The target is a thioesterase domain-containing protein from Lachnospiraceae, possibly a single domain of it.

Target sequence: MSKQKLEENRDLIVNNRFALHNHVVLTDLEEESAEGYLDVEDDVTNAYGMVHGGAFYALADVIAGMTARGSGHAYVTQTADLHYLASTAEKRIYGHSYVLRRGSKTAVIAAEVTDSKGKKLFLATFTFYCVDGRVAVKREENKRADS

Starting nanobody, numbered sequentially along the chain: QVQLQESGGGLVQAGGSLRLSCAASGGISSIRAMAWFRQAPGKAREFAAGIYVRTGVLDYEDSVKGRFTISRDNAKNTMYLQMNSLKPEDTAVYYCAARTGRRGLLKLEVETLDYWGKGTQVTVSS

This is the structural model for those sequences.
């Protein structure tokens, strides 16, 4: 990922009103992975005082979307498969996303959300669809000169 | 291997300021987060402030928010801690620490940092 693309991606998360509204913070960004946390305020807890299921998804979707954009392309969420494993009363939940498979039009991204001790609370698999029409595949040297 | 060297500690009167530095060398491209921890006499080493290197996100322990500012100069591979409005309870050895391994994202705690400096003493007199 170029330095310019890293800066553009950081600006996207800083200006992401949905991430801000849900208290999502991006802590690491690489070409094929991202990490972040969500600060648990009262507005993201359920009737029992635990982290709302929607908050797990909000953290996962934001960081997985940033992982997809590591290709330098624009994506929308096509599908997601979600597993709610446990909840927590902690005031911060932690997420890690990484590429499972990147094709020319789709990216399959895993996201895991844990408590502060690494206990898995939520797992997701996302399929993102590339919407800017570009081929993200690097060429073999003898096929064509393309950068 | 990452090596960390703190400097800037010393004696200061309450209400005063100090700026700590932590120079990083060796394996620095692998650093994902850097942090300041502090250990007061007879107490556990505790998180004070941290910076997530790739995103520039800053995090602070509640007792230092508004008084301490963490920053990093990527060209010099140096992290700074500007400590203002110092109080006697800020007296501690301050340690620079770095996280290089991916352990899933975990809280910045002693157990989740891979490399440590030797520490620098900060003493705040009444």
């Amino acid at each position: 990922m170029s330095k310019q693309k890293l800066e553009e991606n950081r600006d996207l998360i800083v200006n992401n009103r949905f991430a801000l509204h849900n208290h999502v913070v991006l802590t690491d960004l690489e070409e094929e992975s991202a990490e972040g946390y969500l600060d648990v305020e009262d507005d993201v807890t359920n009737a029992y005082g635990m982290v709302h299921g929607g908050a797990f998804y909000a953290l996962a979707d934001v960081i997985a979307g940033m992982t997809a954009r590591g290709s330098g392309h624009a994506y929308v969420t096509q599908t997601a498969d979600l597993h709610y494993l446990a909840s927590t009363a902690e005031k911060r939940i932690y997420g890690h996303s990484y590429v499972l498979r990147r094709g020319s039009k789709t990216a399959v991204i895993a996201a895991e959300v844990t408590d502060s001790k690494g206990k898995k609370l939520f797992l997701a698999t996302f399929t993102f669809y590339c919407v800017d029409g570009r081929v993200a595949v690097k060429r073999e040297e003898n096929k064509r000169a393309d950068s | 291997q990452v090596q960390l060297q703190e400097s800037g500690g010393g004696l200061v009167q309450a209400g005063g300021s100090l700026r700590l530095s932590c120079a990083a060398s060796g394996g620095i491209s692998s650093i994902r987060a850097m942090a300041w921890f502090r250990q007061a006499p007879g107490k556990a080493r505790e998180f004070a402030a941290g910076i997530y290197v790739r995103t520039g996100v800053l995090d602070y322990e509640d007792s230092v928010k508004g008084r301490f500012t963490i920053s990093r100069d990527n060209a010099k591979n140096t992290m700074y801690l500007q400590m203002n409005s110092l109080k006697p309870e800020d007296t501690a050895v301050y340690y620079c620490a770095a996280r290089t391994g991916r352990r899933g994202l975990l809280k910045l705690e002693v157990e989740t940092l891979d490399y440590w400096g030797k520490g620098t003493q900060v003493t705040v007199s009444s």

All structures and binding outcomes here were predicted by computer, and none was measured in the lab.

Round 1 changed R54Y in CDR2, with R102Q and L105I in CDR3. Predicted affinity fell sharply. The binder's Arg54 had formed salt bridges with the target's Asp28 and Glu30. Its Arg102 had paired with the target's Glu30 and Glu35, hydrogen-bonded to Ser33 and His96, and lain against the His96 ring. Leu105 had only grazed the target. The variant could not be placed reliably, but removing two positive charges from an acidic patch was a plausible cause. The starting nanobody remained the working design.

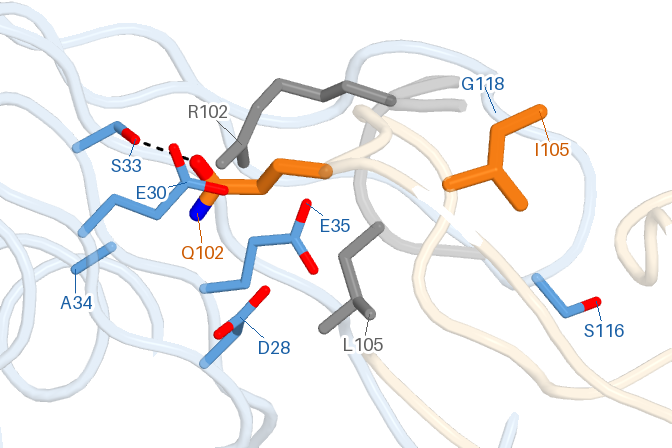
R102Q and L105I near the target's Glu30, Ser33 and Glu35, with old side chains gray, new ones orange and target residues blue. The close-ups each come from a single predicted structure, whose polar contacts are dashed; the text follows the consensus of the predictions, so the two can differ.

Round 2 paired R54S with R102P, and was predicted to impair binding severely. Ser54 gave up the salt bridges but hydrogen-bonded to the target's Asp28 and the backbone of Leu29. Pro102 made no lasting contact. Since serine found substitute interactions and proline found none, position 102 was the likelier problem.

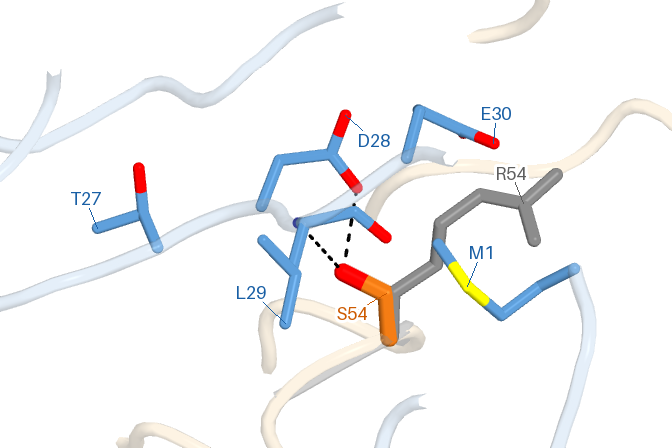
R54S beside the target's Asp28, Leu29 and Glu30.

In round 3, R102P and K107A came out far behind in the prediction. Besides losing Arg102, the binder lost the CDR3 lysine that had rested against the target's Tyr94. A lysine's long carbon chain can cover an aromatic ring in a way alanine cannot. No dependable complex emerged, so the new contacts were unknown.

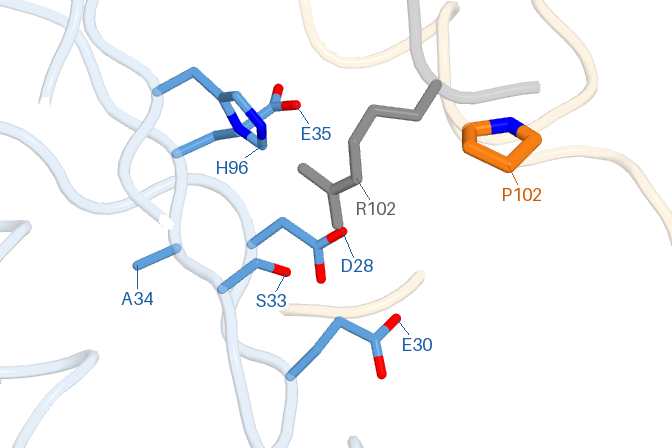
R102P near the target's Glu30, Ser33, Glu35 and His96.

Round 4 tried R32K in CDR1 with K107L, and predicted affinity was much lower. The binder's Arg32 had bridged to the target's Asp28 and Glu30. Lysine keeps the charge but lacks the broad guanidinium group that readily engages two carboxylates. That may have mattered, as may replacing the lysine against the target's Tyr94, but the binding geometry was too uncertain to tell.

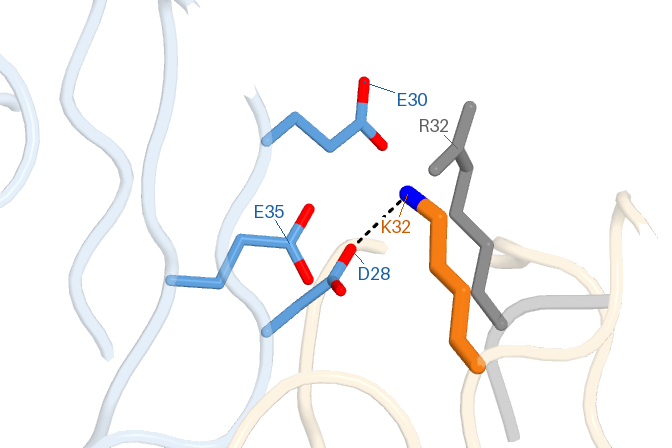
R32K beside the target's Asp28, Glu30 and Glu35.

Round 5 made three CDR2 changes, Y52L, R54T and D59W, which were predicted to be highly damaging. Tyr52 had sat against the target's Thr27, and Asp59 had formed a salt bridge with the target's Arg92. Both were replaced along with Arg54, and a bulky indole took the place of a small acid. With no trustworthy model of the complex, the blame could not be divided.

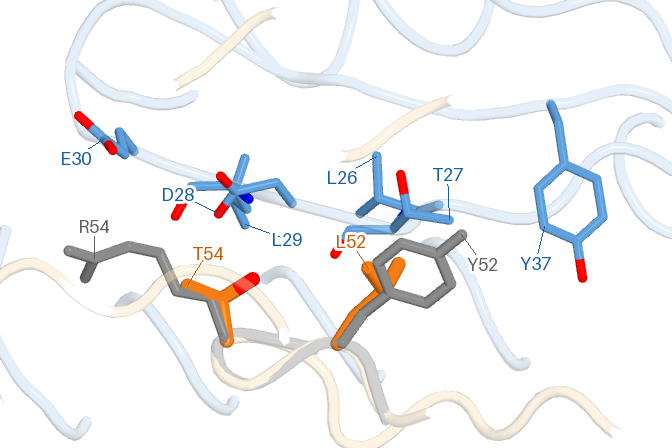
R54T and Y52L, laid onto the earlier design's pose, near the target's Thr27, Asp28 and Glu30.

With R54K and R102F in round 6, predicted affinity fell. Lys54 kept a salt bridge to the target's Glu30 but only packed against Asp28. Phe102 lay against the target's Glu35 and His96 without any of arginine's salt bridges or hydrogen bonds. This suggested that bulk at 102 could not stand in for polar interactions, though the lysine may have contributed.

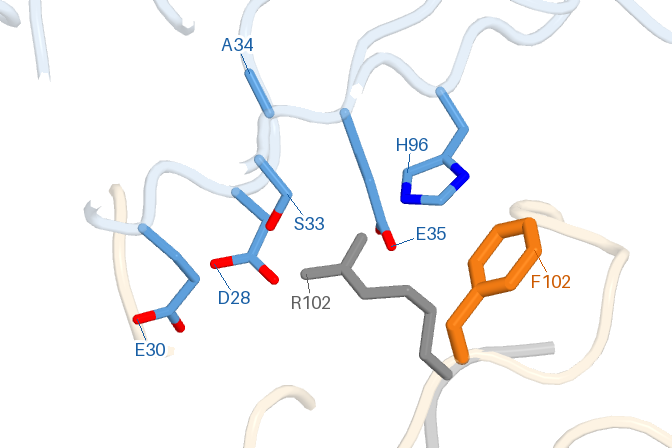
R102F among the target's Glu30, Ser33, Glu35 and His96.

Round 7 combined D59E with L106F in CDR3 and came out behind in the prediction. The longer Glu59 kept the salt bridge to the target's Arg92 and added packing and a hydrogen bond with Tyr37. Leu106 had brushed the target's Tyr94 and residues 114 to 118, whereas Phe106 held no steady contact. The contacts did not readily explain the loss.

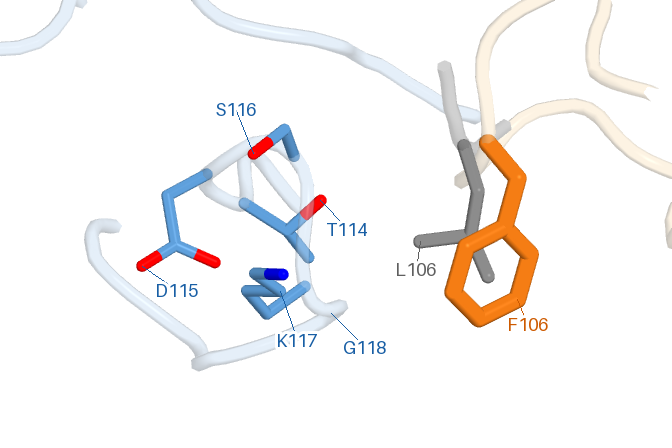
L106F near the target's Thr114, Ser116 and Lys117.

Round 8 introduced R54G, R102V and L105Y, and predicted affinity dropped steeply. Neither glycine nor valine could reproduce the arginines' salt bridges to the target's Asp28, Glu30 and Glu35, and a large ring replaced a leucine that had made only light contact. The variant had no reliable placement, so these were only possible causes. The working design was still the starting one.

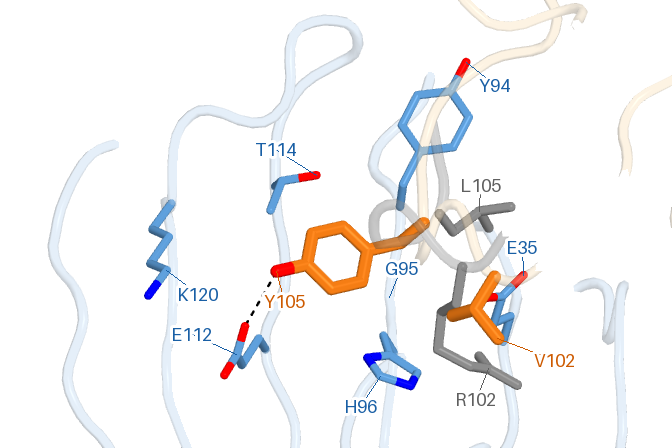
L105Y and R102V near the target's Glu35, Tyr94 and His96.

Round 9 brought together I28T in CDR1, R54S, and T112S in CDR3. The set was predicted to improve binding. Binder positions 28 and 112 had no steady contact before or after. Ser54 again hydrogen-bonded to the target's Asp28 and the Leu29 backbone, and its own backbone bonded to Arg10 on a target helix. The binder's Arg32 also gained packing against the target's Glu30.

No single change could be credited, but the salt bridges from position 54 were evidently dispensable in this setting, which pointed further toward R102P as the trouble in round 2. All three changes entered the working design.

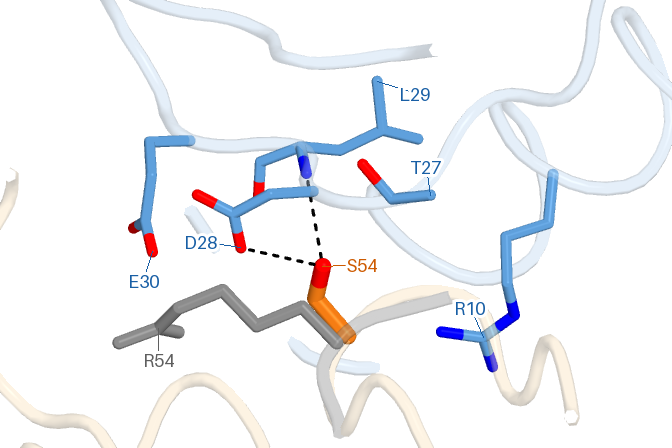
R54S with the target's Arg10, Asp28, Leu29 and Glu30.

Round 10 tested L106N and E109T, both in CDR3, and predicted affinity was lower. In the updated working design, Leu106 had nestled against the target's Glu35, Tyr94 and Gly95. Asn106 still touched the first two and hydrogen-bonded to Thr27 and the Gly36 backbone, while Thr109 lost a faint contact with the target's Ser116.

The binder also shifted. Its Leu105 gained packing on the target's Tyr94 and Ser116, and its Arg99 took over the Glu35 salt bridge from Arg102. The new interactions apparently did not make up for that rearrangement, and the changes were dropped.

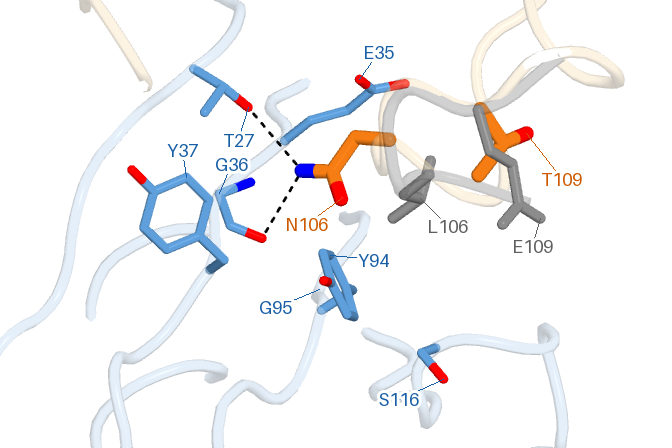
L106N and E109T near the target's Thr27, Glu35, Tyr94 and Ser116.

In round 11, L106W and K107H were predicted to impair binding. Trp106 spread across the target's Glu35, Tyr94, His96 and Thr114, leaving Gly95. His107 stayed on Tyr94 and added packing and a hydrogen bond to the backbone of the target's Ser116. The binder's Arg99 gained a salt bridge to the target's Glu35, while its Leu105 came off Lys117. The rings may have fitted the loop poorly, but the added contacts gave no clear reason for the decline.

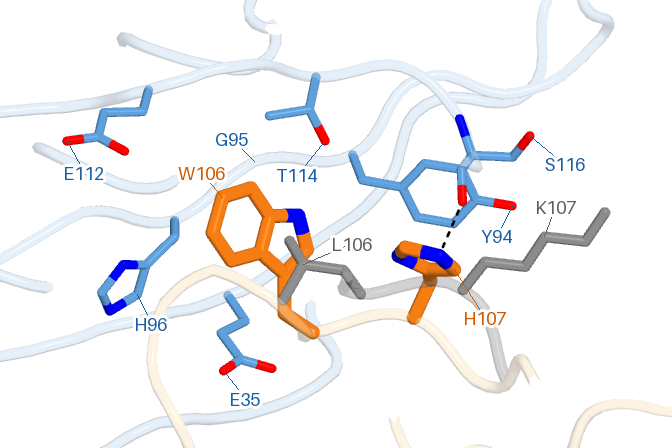
L106W and K107H by the target's Glu35, Tyr94, His96 and Ser116.

Round 12 put two prolines into CDR3, R102P and L106P, and predicted affinity fell. Pro102 lost arginine's hold on the target's Ser33, Glu35 and His96, and Pro106 kept only Tyr94 of leucine's three partners. The binder's Lys107 gained contact with the target's Ser116, apparently too little to compensate. Prolines also restrict the backbone, which may have strained the loop.

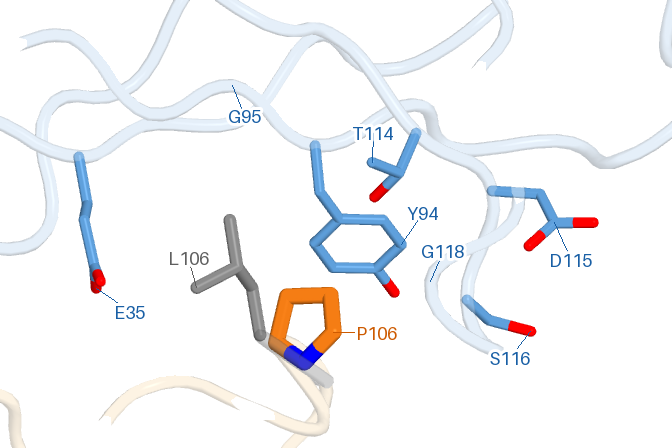
L106P near the target's Glu35, Tyr94 and Gly95.

R102T and K107Q, in round 13, came out far behind in the prediction. Gln107 preserved the packing on the target's Tyr94 and added a hydrogen bond to it. Thr102, short and uncharged, only skimmed the target's Asp28, Glu35 and His96. Losing arginine's reach and charge was the more likely explanation.

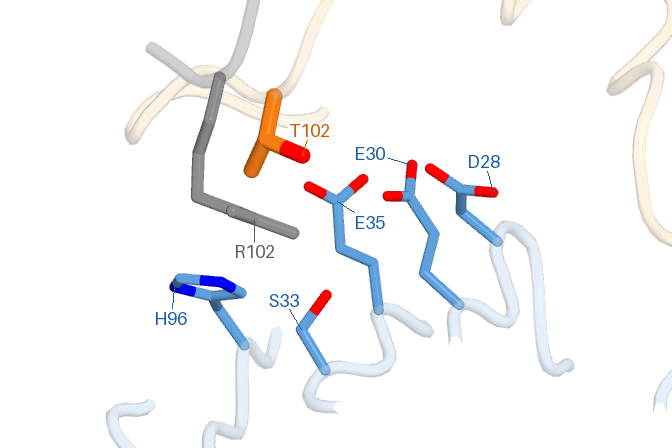
R102T facing the target's Asp28, Ser33, Glu35 and His96.

Round 14 made the CDR3 changes G104E and E109N, which were predicted to be advantageous. Gly104 had been in marginal contact with the target's Gly118, and Glu104 had no steady partner. Asn109 brushed the target's Ser116 much as glutamate had. The binder even lost Arg32's packing on Glu30 and Ser54's backbone bond to Arg10. The contacts did not account for the gain, although replacing a flexible glycine might have steadied the loop. Both changes were carried into the working design.

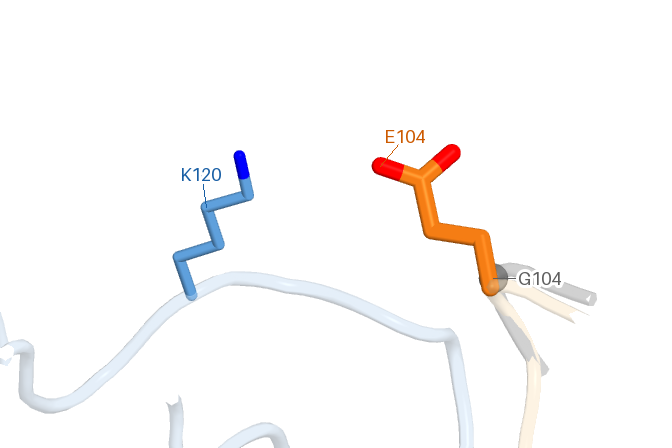
G104E shown with the target's Lys120.

Round 15 tried Y52R with L105Q, and predicted affinity was far lower. The binder's Tyr52 had lain against the target's Thr27, and its Leu105 against Lys117. Both positions received more polar, more flexible side chains, which may have suited those packing roles poorly. The model found no convincing arrangement to check this against, and neither change was kept.

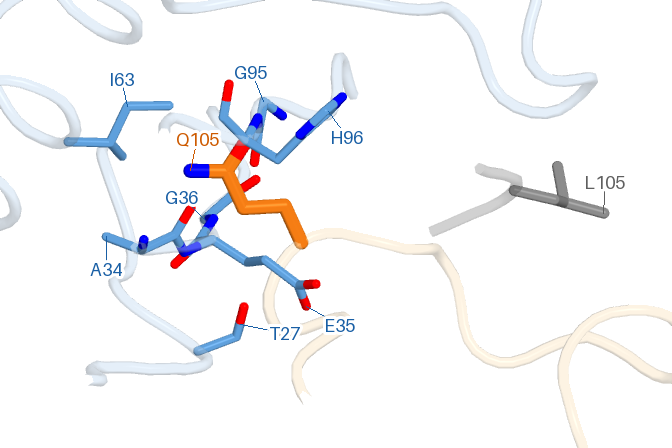
L105Q, laid onto the earlier design's pose, near the target's Glu35, Gly95 and His96.

With L58T in CDR2 and L105I in round 16, predicted affinity rose. Binder position 58 had no steady contact as either residue, and Ile105 packed against the target's Lys117 as leucine had. The binder's Arg32 regained its packing on Glu30, while its Leu106 lost contact with Glu35. These small adjustments did not clearly explain the result, though they suggested that L105I had not been the main problem in round 1. Both changes joined the working design.

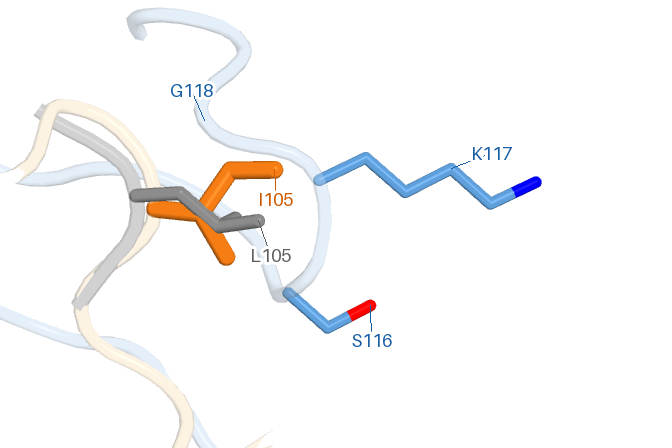
L105I beside the target's Ser116, Lys117 and Gly118.

Round 17 changed G56I and V57E in CDR2, and was predicted to be very damaging. Val57 had made a hydrophobic contact with the target's Val25, whereas Glu57 found no stable partner. Gly56 had lightly touched the target's Arg10, and Ile56 grazed Leu6 instead. The binder moved, and its Arg32 lost both the salt bridge and the packing with the target's Glu30. A charge facing valine, or a branched residue in place of glycine, could have caused the shift. Both were discarded.

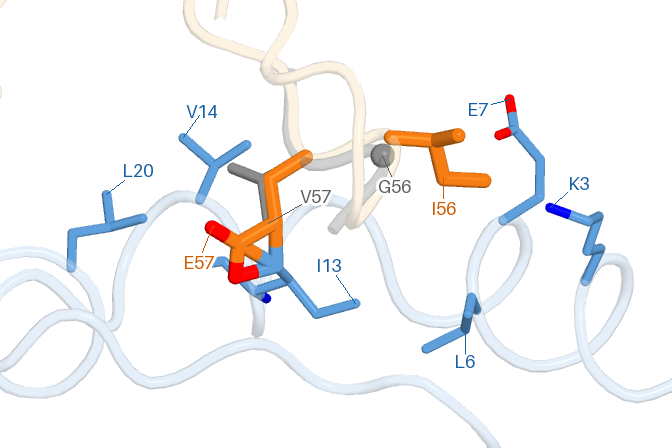
V57E and G56I near the target's Lys3, Leu6 and Glu7, with the old binder laid onto the new pose.

The best design overall was the one from round 16, carrying I28T, R54S, L58T, G104E, L105I, E109N and T112S. Its predicted affinity was much higher than that of the starting nanobody, and its interface was modelled with confidence.

Final sequence: QVQLQESGGGLVQAGGSLRLSCAASGGTSSIRAMAWFRQAPGKAREFAAGIYVSTGVTDYEDSVKGRFTISRDNAKNTMYLQMNSLKPEDTAVYYCAARTGRREILKLNVESLDYWGKGTQVTVSS

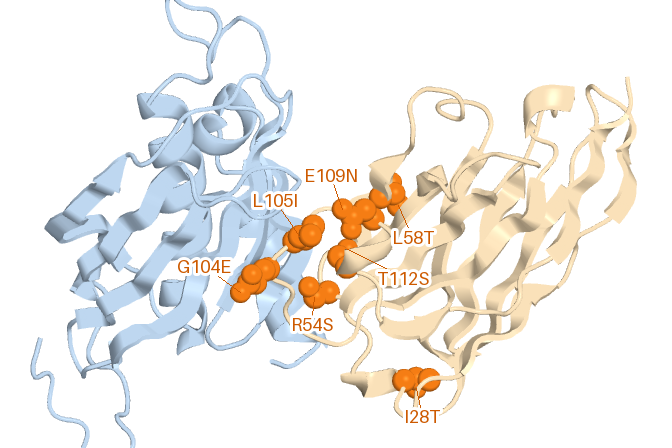
The final complex, with the target pale blue, the binder pale orange and side chains that differ from the start as orange spheres.

The predictions favored a binder that met the target's acidic strand residues with two arginines: Arg32 for Asp28 and Glu30, and Arg102 for Glu35, with hydrogen bonds to Ser33 and His96. Every variant that replaced Arg102 came out behind, as did the one with lysine at 32, although each carried other changes too. Position 54 did not need a positive charge, and a small serine bonding to the target's Asp28 and the Leu29 backbone served there.

In the rest of CDR2, the favored design kept Tyr52 against the target's Thr27, Val57 against Val25 and Asp59 paired with Arg92. Its Thr55, never varied, packed along target residues 26 to 28 and bonded to the Leu26 and Thr27 backbone and to Arg10. In CDR3, the predictions favored medium-sized aliphatic side chains, with Ile105 on the target's Lys117 and Leu106 on Tyr94 and Gly95, alongside Lys107 on Tyr94.

They disfavored combinations that replaced Tyr52, put rings or asparagine at 106, added prolines to CDR3, or placed bulk and charge at 56 and 57. Extra contacts alone did not reliably raise predicted affinity, and the gains came from sets of changes that left the main anchors in place.